The binder covered a largely polar surface built mostly from loops, where a run of aspartates lay beside a segment bearing glutamine, arginine and cysteine. That surface belonged to the target, a LIM zinc-binding domain-containing protein from Eumetazoa, and the binder was a nanobody. All complexes were predicted, and effects on binding were computed from their interfaces rather than measured.

Target sequence, possibly a single domain of the protein: MPFTPAPQKKCQRCAKSVYQAEEKKDSNGKPWHKSCFTCTDCKKGLDSTTLTMHDDDIYCKSCYGKNYGPKGYGFGGGAGALTRTQ

Starting nanobody: EVQLVESGGGLVQPGGSLTLSCAASGFTFRINTLAWYRQAPGKKRELVAGINLFLATLYMDSVKGRFTISRDNAKNSVYLQMNSLRAEDTAVYYCATYRGSAITEESLIKYMKLWGQGTLVTVSS

Predicted starting complex, target first:
């Protein structure tokens, strides 16, 4: 008889159930699988010290800065100005 | 010029099938989540289905088992296969996209930035 927790949470990235032992939470408390807790752009693994967020999605600080940063580096690169991609 | 262009709409009898296509122009899909929405006359636009770059899918209950979303990144396109069509499926269908991977009902409603112009699907007996 398999033991399966009663899942109520769906991973933000894959939409499949997240068990408590495999759960990471982002800064807004939303659930992710550990394996899905990677930068959306570069796929680098994230933790609480390396995580940044944009539009309820997760990024490493380097990719966040390039695309959404307030200084000219990410801001002036036009990457955030590209349609669809911001 | 950056845009999404839908095609494949038309008139179909109840129980029939249609395939909608949505092609990106002026950009290529990278880390995009894409979705289909529909708006019947006099009603609010509603989510139908979504798919992210990891091929995770989300369907609204009203279309589960009848509609299938898919994407072909090499063709910069997303598709909606609609089977077992009903009169209540009559609407203008829109595709939309945003840059990100989150695939929840909330994210698909909240963050879409680029929208197509729509394609009309009419299901009439």
């Amino acid at each position: 008889m398999p033991f399966t927790p009663a899942p109520q949470k769906k991973c933000q990235r894959c939409a499949k159930s997240v068990y408590q032992a495999e759960e990471k939470k982002d800064s807004n408390g939303k659930p992710w699988h550990k394996s899905c807790f990677t930068c959306t752009d570069c796929k680098k693994g994230l933790d609480s010290t390396t995580l940044t967020m944009h539009d309820d999605d997760i990024y490493c600080k380097s990719c966040y800065g390039k695309n959404y940063g307030p200084k000219g580096y990410g801001f002036g690169g036009g990457a955030g100005a590209l349609t669809r991609t911001q | 010029e950056v845009q999404l262009v839908e095609s494949g709409g038309g008139l179909v009898q109840p129980g029939g099938s249609l395939t909608l296509s949505c092609a990106a122009s002026g950009f290529t899909f990278r880390i995009n989540t894409l979705a289909w929405y529909r708006q019947a006359p006099g009603k609010k636009r509603e989510l139908v289905a979504g798919i992210n770059l990891f091929l995770a899918t989300l369907y609204m209950d009203s279309v589960k088992g009848r509609f299938t979303i898919s994407r072909d990144n090499a063709k910069n396109s997303v598709y909606l296969q609609m089977n077992s069509l009903r009169a209540e499926d009559t609407a203008v269908y829109y595709c939309a996209t945003y840059r990100g991977s989150a695939i929840t009902e909330e994210s698909l409603i909240k963050y879409m930035k680029l929208w197509g112009q729509g394609t009309l699907v009419t299901v009439s007996s």

Numbering ran sequentially along each chain, not by an antibody scheme. At the start, the binder's CDR3 supplied most contacts: S101 and A102 hydrogen-bonded to target D57, I103 paired backbones with target Q12, E106 formed a salt bridge with target K30, and Y111 lay against target D55 and D56. CDR2 met target R13, C14 and K43.

## Design 1: G100K

Lysine replaced G100, a CDR3 glycine that only grazed target T40, D57 and Y59. The design ranked worse than the starting nanobody, which remained the baseline. No reliable binding pose emerged, so contacts could not explain the loss, though the loop may have needed glycine's small size or backbone freedom.

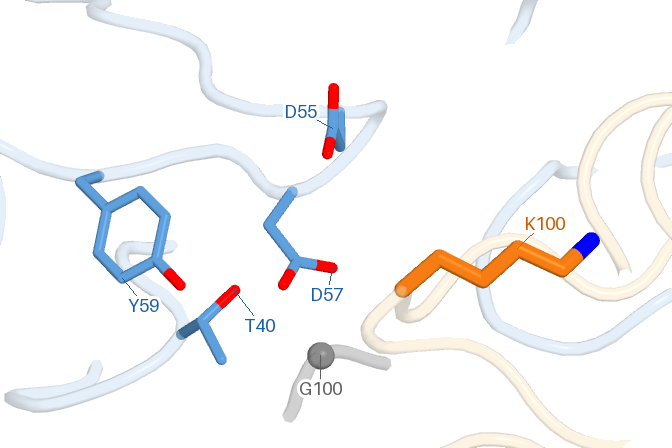
G100K near target T40, D55, D57 and Y59, with the old residue gray, the new one orange and target residues blue. These views use one predicted model apiece and draw its polar contacts as dashes; the discussion ignores those that don't recur across predictions.

## Design 2: Y98R

Y98 in CDR3, which had no consistent contact with the target, became arginine. This ranked better and became the baseline. R98 hydrogen-bonded to the backbone of target D55 and formed a salt bridge with target D57, while binder R99 settled against target N67. Giving an idle position a polar link to the aspartate run probably accounted for the gain.

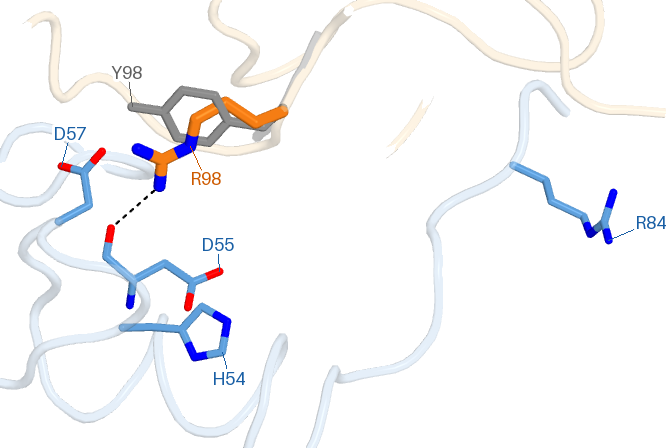
Y98R with target H54, D55, D57 and R84.

## Design 3: G100P

Binder G100, still at the fringe of target T40, D57 and Y59, was changed to proline. The result ranked far worse. Proline pressed against target D55 and D57, but the nanobody shifted, R98 lost its links to those aspartates, and binder I31 left target D41. Proline's ring restricts the backbone and likely prevented a loop shape that glycine allowed.

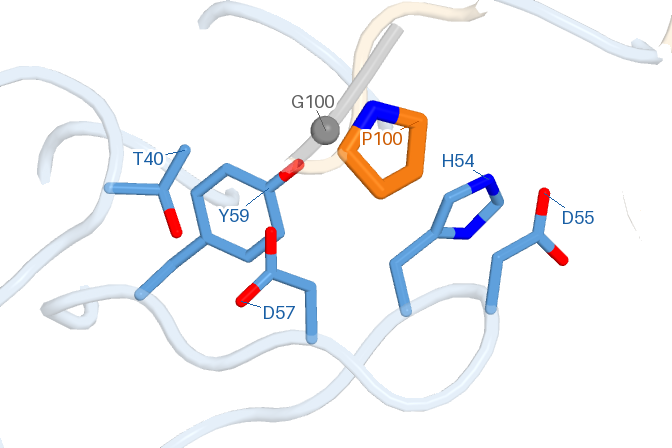
G100P among target T40, H54, D55, D57 and Y59.

## Design 4: S101N and T104S

Two CDR3 substitutions came together. S101, hydrogen-bonded to target R13 and D57, became asparagine, and T104, resting on target Q12, became serine. The pair ranked worse.

N101 kept only the backbone bond to target D57, and S104 scarcely reached target Q12. The binder moved, bringing A102 against target D56 and breaking a bond from R99 to target Y68. Crowding at 101 was plausible, but the two effects could not be separated.

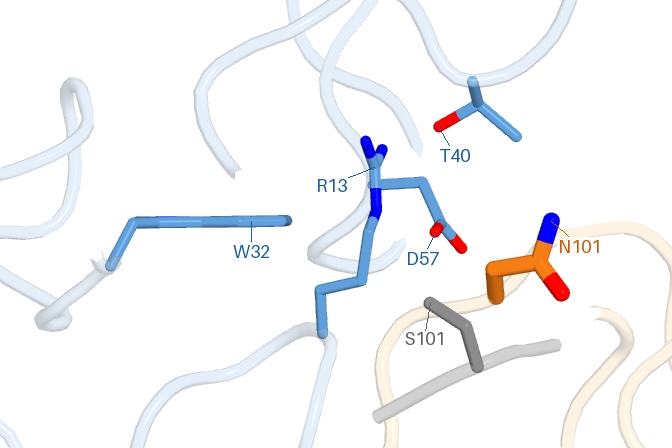
S101N with target R13, W32, T40 and D57.

## Design 5: K113R

Arginine took the place of K113, a CDR3 lysine in faint contact with target D55. The ranking hardly moved, and lysine was retained. R113 was just as loosely engaged, and binder I31 lost contact with target D41. Exchanging positive side chains at the rim apparently mattered little.

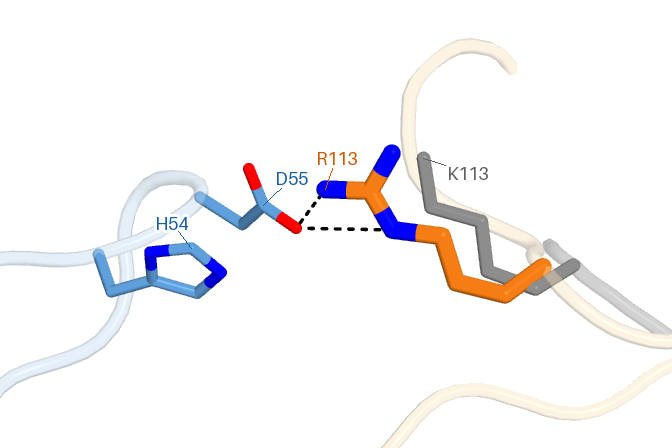
K113R beside target H54 and D55.

## Design 6: N52G

In CDR2, N52 hydrogen-bonded to the backbone of target R13. With glycine in its place, the design ranked worse. G52 made no lasting contact, and binder I31 again parted from target D41. Removing the amide probably cost CDR2 a useful tether.

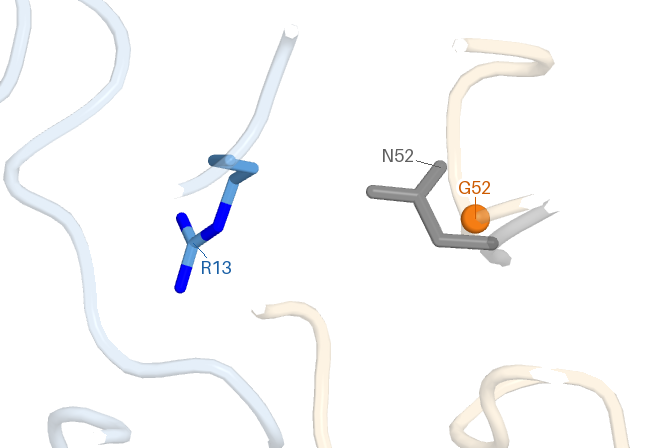
N52G next to target R13.

## Design 7: A102N

A102 in CDR3, which held target D57 through its backbone alone, became asparagine. The substitution ranked better and joined Y98R in the baseline.

N102 preserved that bond, lay against and hydrogen-bonded to target Q12, and also bonded to the backbone of target D56. Binder I103 gained contact with target A15 and binder K110 a salt bridge with target D56, although I31 left target D41. An amide can both donate and accept hydrogen bonds, which likely suited it to bridging these two target loops.

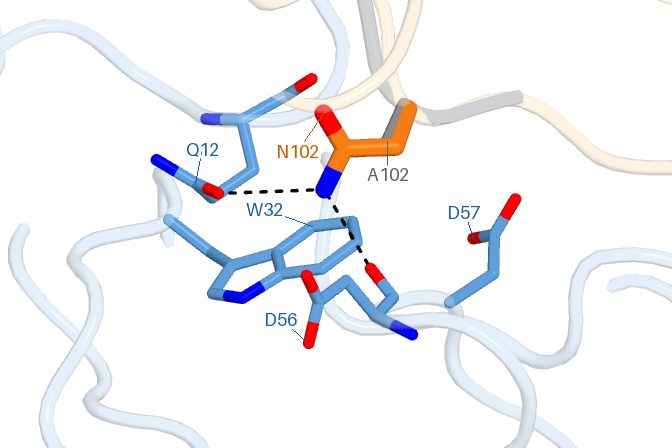
A102N with target Q12, W32, D56 and D57.

## Design 8: F54W and S101Q

Tryptophan replaced CDR2's F54, which leaned on target R13 and K43, and glutamine replaced S101, the CDR3 partner of target R13 and D57. Together they ranked worse. W54 touched only R13, while Q101 turned to target T40 and held D57 by its backbone alone. Binder N102 met target D56 more closely, but K110 lost its salt bridge there. Either larger side chain may have fitted poorly.

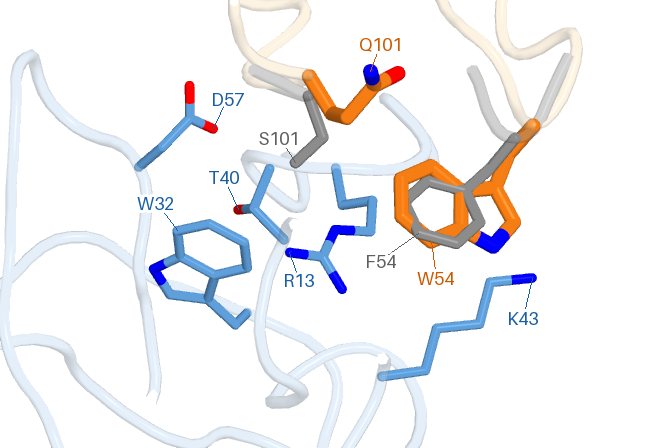
F54W and S101Q with target R13, W32, T40, K43 and D57.

## Design 9: N52Y

Binder N52, bonded to the backbone of target R13, was exchanged for tyrosine. This design ranked worse than the baseline. The ring rested on R13 without the hydrogen bond, binder F54 came away from target R13 and K43, and R99 lost a bond to target N67. Bulk seemed a poor substitute for the amide's bond and may have displaced its neighbor.

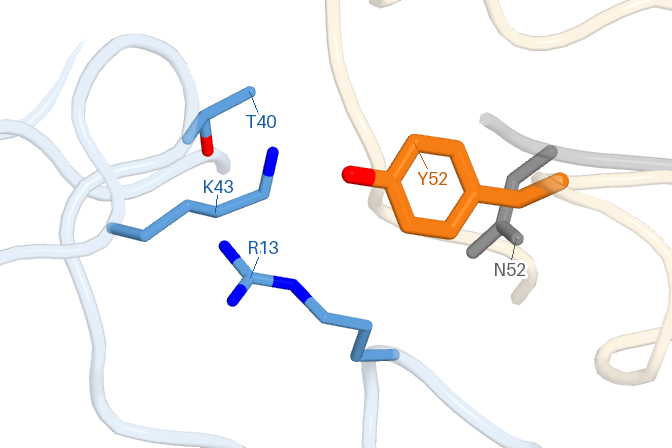
N52Y near target R13, T40 and K43.

## Design 10: K113R

Binder K113, still just brushing target D55, became arginine on the baseline that now carried N102. The two designs ranked about equally, so the baseline stood. R113 did form a salt bridge with D55, but ion pairs at an interface's edge compete with water, which may explain the lack of benefit.

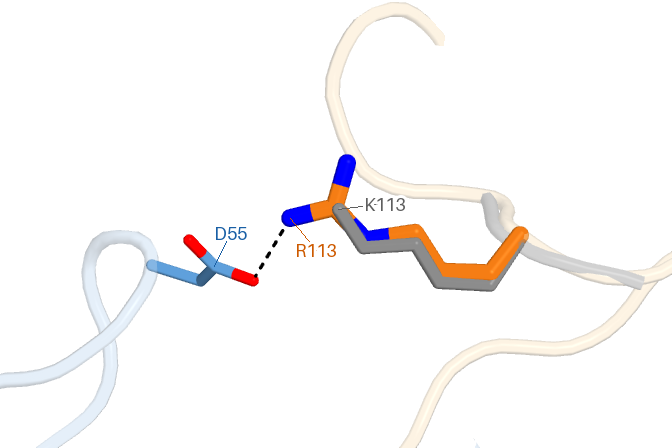
K113R beside target D55.

## Design 11: N102H

Histidine replaced binder N102, which linked target Q12, D56 and D57. It ranked far worse. H102 kept the bonds to Q12 and D57 and added contact with target W32, but lost the bond to the D56 backbone. Binder R98, I103 and K110 also lost their respective links to target D55, A15 and D56. The ring was probably too bulky to fit without disturbing the loop.

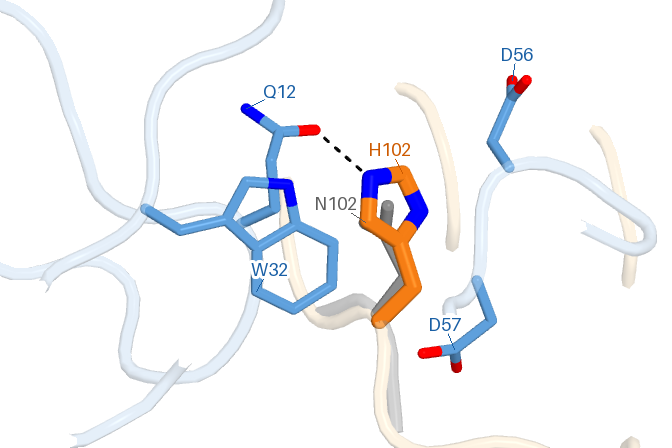
N102H among target Q12, W32, D56 and D57.

## Design 12: I31H and T104S

I31 in CDR1, by now without a stable target contact, became histidine, while T104 in CDR3, lying against target Q12, became serine. The combination ranked better, and both substitutions were carried forward.

H31 only skimmed target D41, as S104 did Q12. Binder R98 lost its salt bridge with target D57, and R99 let go of target N67. These contacts did not explain the improvement, and neither substitution could be credited alone.

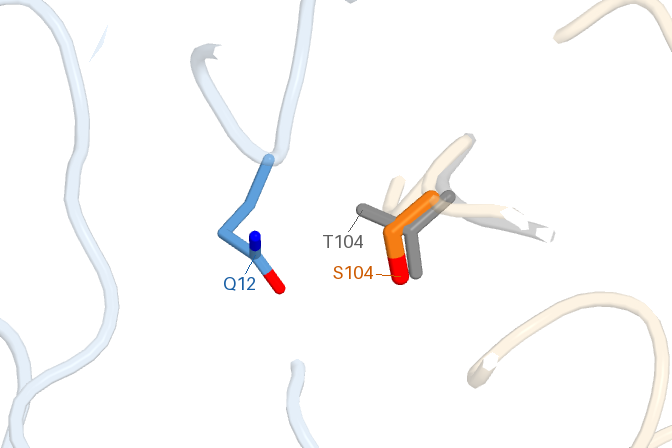
T104S beside target Q12.

## Design 13: L55G and N102A

Glycine replaced L55, a CDR2 residue with no regular target partner, and alanine replaced N102, the CDR3 link to target Q12, D56 and D57. The design ranked far worse. G55 remained unengaged, A102 kept only its backbone bond to D57, and binder I103 slipped off target A15. The missing amide was a likely cause, though glycine could also have loosened CDR2.

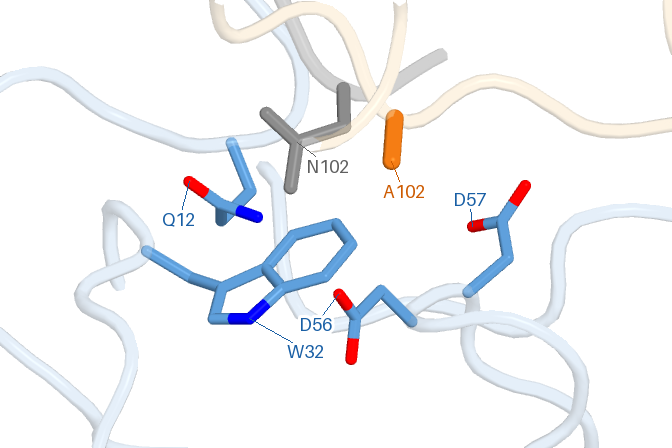
N102A with target Q12, W32, D56 and D57.

## Design 14: N102S

Binder N102, whose side chain spanned target Q12 and the D56 backbone, was shortened to serine. A far worse ranking followed. S102 bonded to that backbone and to target D57, but lost Q12 and its own backbone bond to D57. New contacts from binder L53 and S101 to target T40, and from L58 to target A15, did not compensate. Serine was apparently too short to bridge the loops.

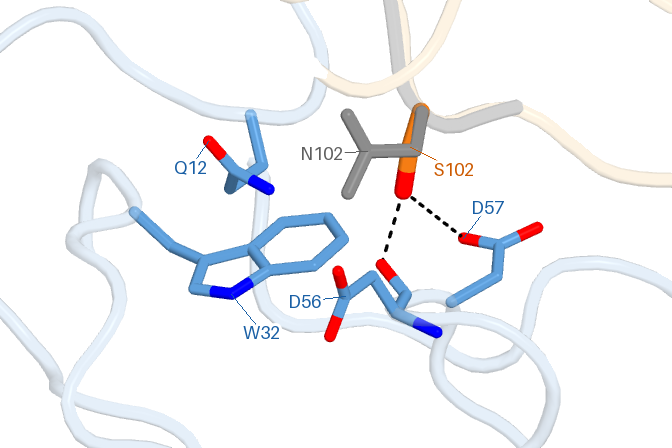
N102S with target Q12, W32, D56 and D57.

## Design 15: S101G

Changing binder S101 to glycine removed the hydroxyl that bonded to target R13 and D57. The design ranked about the same, and serine stayed in the baseline. G101 kept the backbone bond to D57, binder R98 regained its salt bridge there, and F54 reached target T40. The hydroxyl thus appeared dispensable, or its loss was offset by these gains.

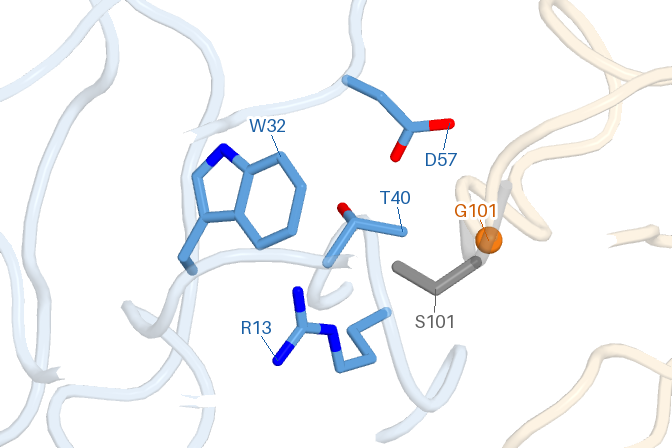
S101G near target R13, W32, T40 and D57.

## Design 16: N102A

Alanine replaced binder N102 as a lone substitution, removing the amide that met target Q12 and D56. It ranked worse. A102 touched only target D57, and I103 lost target A15, although binder L53 reached target T40 and R99 bonded to target N67. This supported a role for the amide bridge. The milder drop than in design 13 suggested that L55G had added to the harm there.

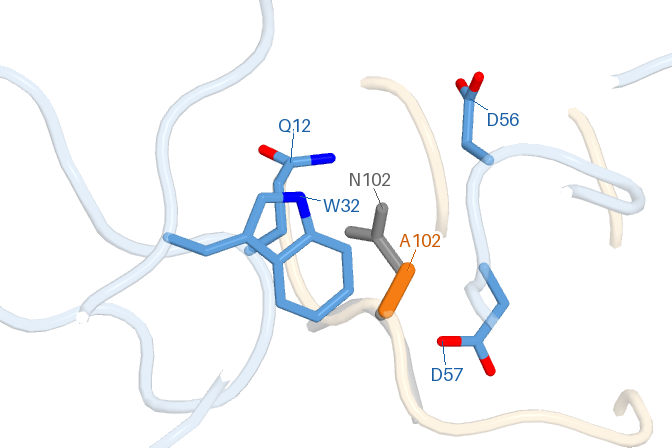
N102A beside target Q12, W32, D56 and D57.

## Design 17: R98N

Binder R98, hydrogen-bonded to the backbone of target D55, became asparagine. The result ranked roughly level with the baseline, which kept arginine. N98 made its own hydrogen bond to D55, and binder S101 gained one to target T40. A polar link to D55 therefore seemed more important here than positive charge.

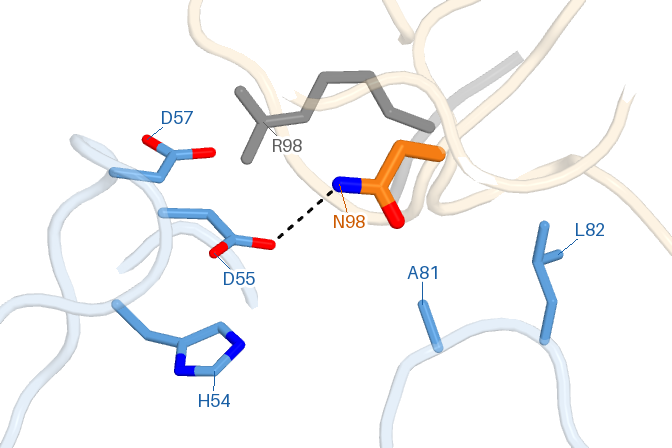
R98N with target H54, D55, D57, A81 and L82.

## Design 18: S101R

Arginine was substituted for binder S101, which sat against target R13 and bonded to both it and D57. This ranked far worse. R101 kept the backbone bond to D57 but left R13 for target T40, bonding to its backbone. Gains elsewhere, including a salt bridge from binder R98 to D57, did not rescue it. A long, positive side chain probably lacked room beside the target's own arginine.

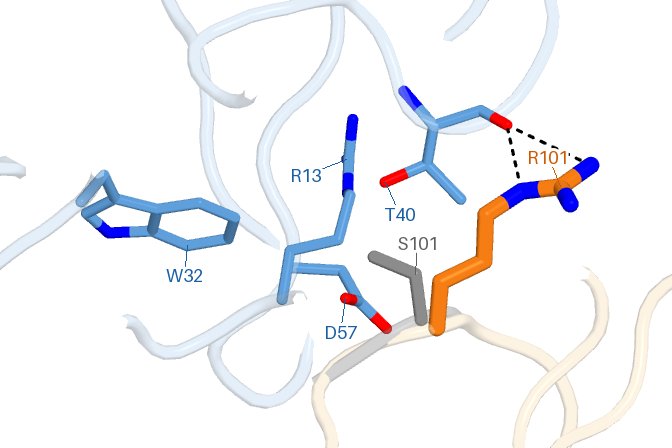
S101R among target R13, W32, T40 and D57.

## What the target wanted from a binder

Design 12 was the best overall, carrying I31H, Y98R, A102N and T104S. It ranked far better than the start, and its interface was predicted with confidence.

Final nanobody: EVQLVESGGGLVQPGGSLTLSCAASGFTFRHNTLAWYRQAPGKKRELVAGINLFLATLYMDSVKGRFTISRDNAKNSVYLQMNSLRAEDTAVYYCATRRGSNISEESLIKYMKLWGQGTLVTVSS

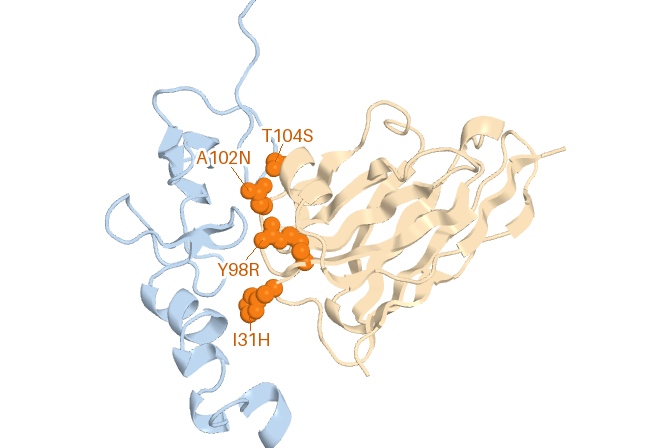
The final complex, with the target pale blue, the binder pale orange and side chains that differ from the start as orange spheres.

The predictions favored a CDR3 that joined the target's Q12 loop to its D55 to D57 stretch. Asparagine at binder position 102 did this best, outranking alanine, serine and histidine. Position 98 was best served by a polar side chain able to bond to target D55, either arginine or asparagine. Position 100 favored glycine, and 101 a small residue, serine or glycine.

In CDR2, the predictions favored N52 with its bond to the target R13 backbone. Binder F54 covered target R13 and K43, and A56, R99, I103, E106 and Y111 also supported the final interface, though none was varied alone. Lysine and arginine served equally at 113, while the benefit of H31 and S104 was seen only as a pair.

The changes to avoid, for predicted binding, were lysine or proline at 100, larger side chains at 101, and replacement of asparagine at 52 or 102. Despite the acidic patch, added positive charge was no general remedy, and well-placed hydrogen bonds from side chains that fitted appeared to count for more.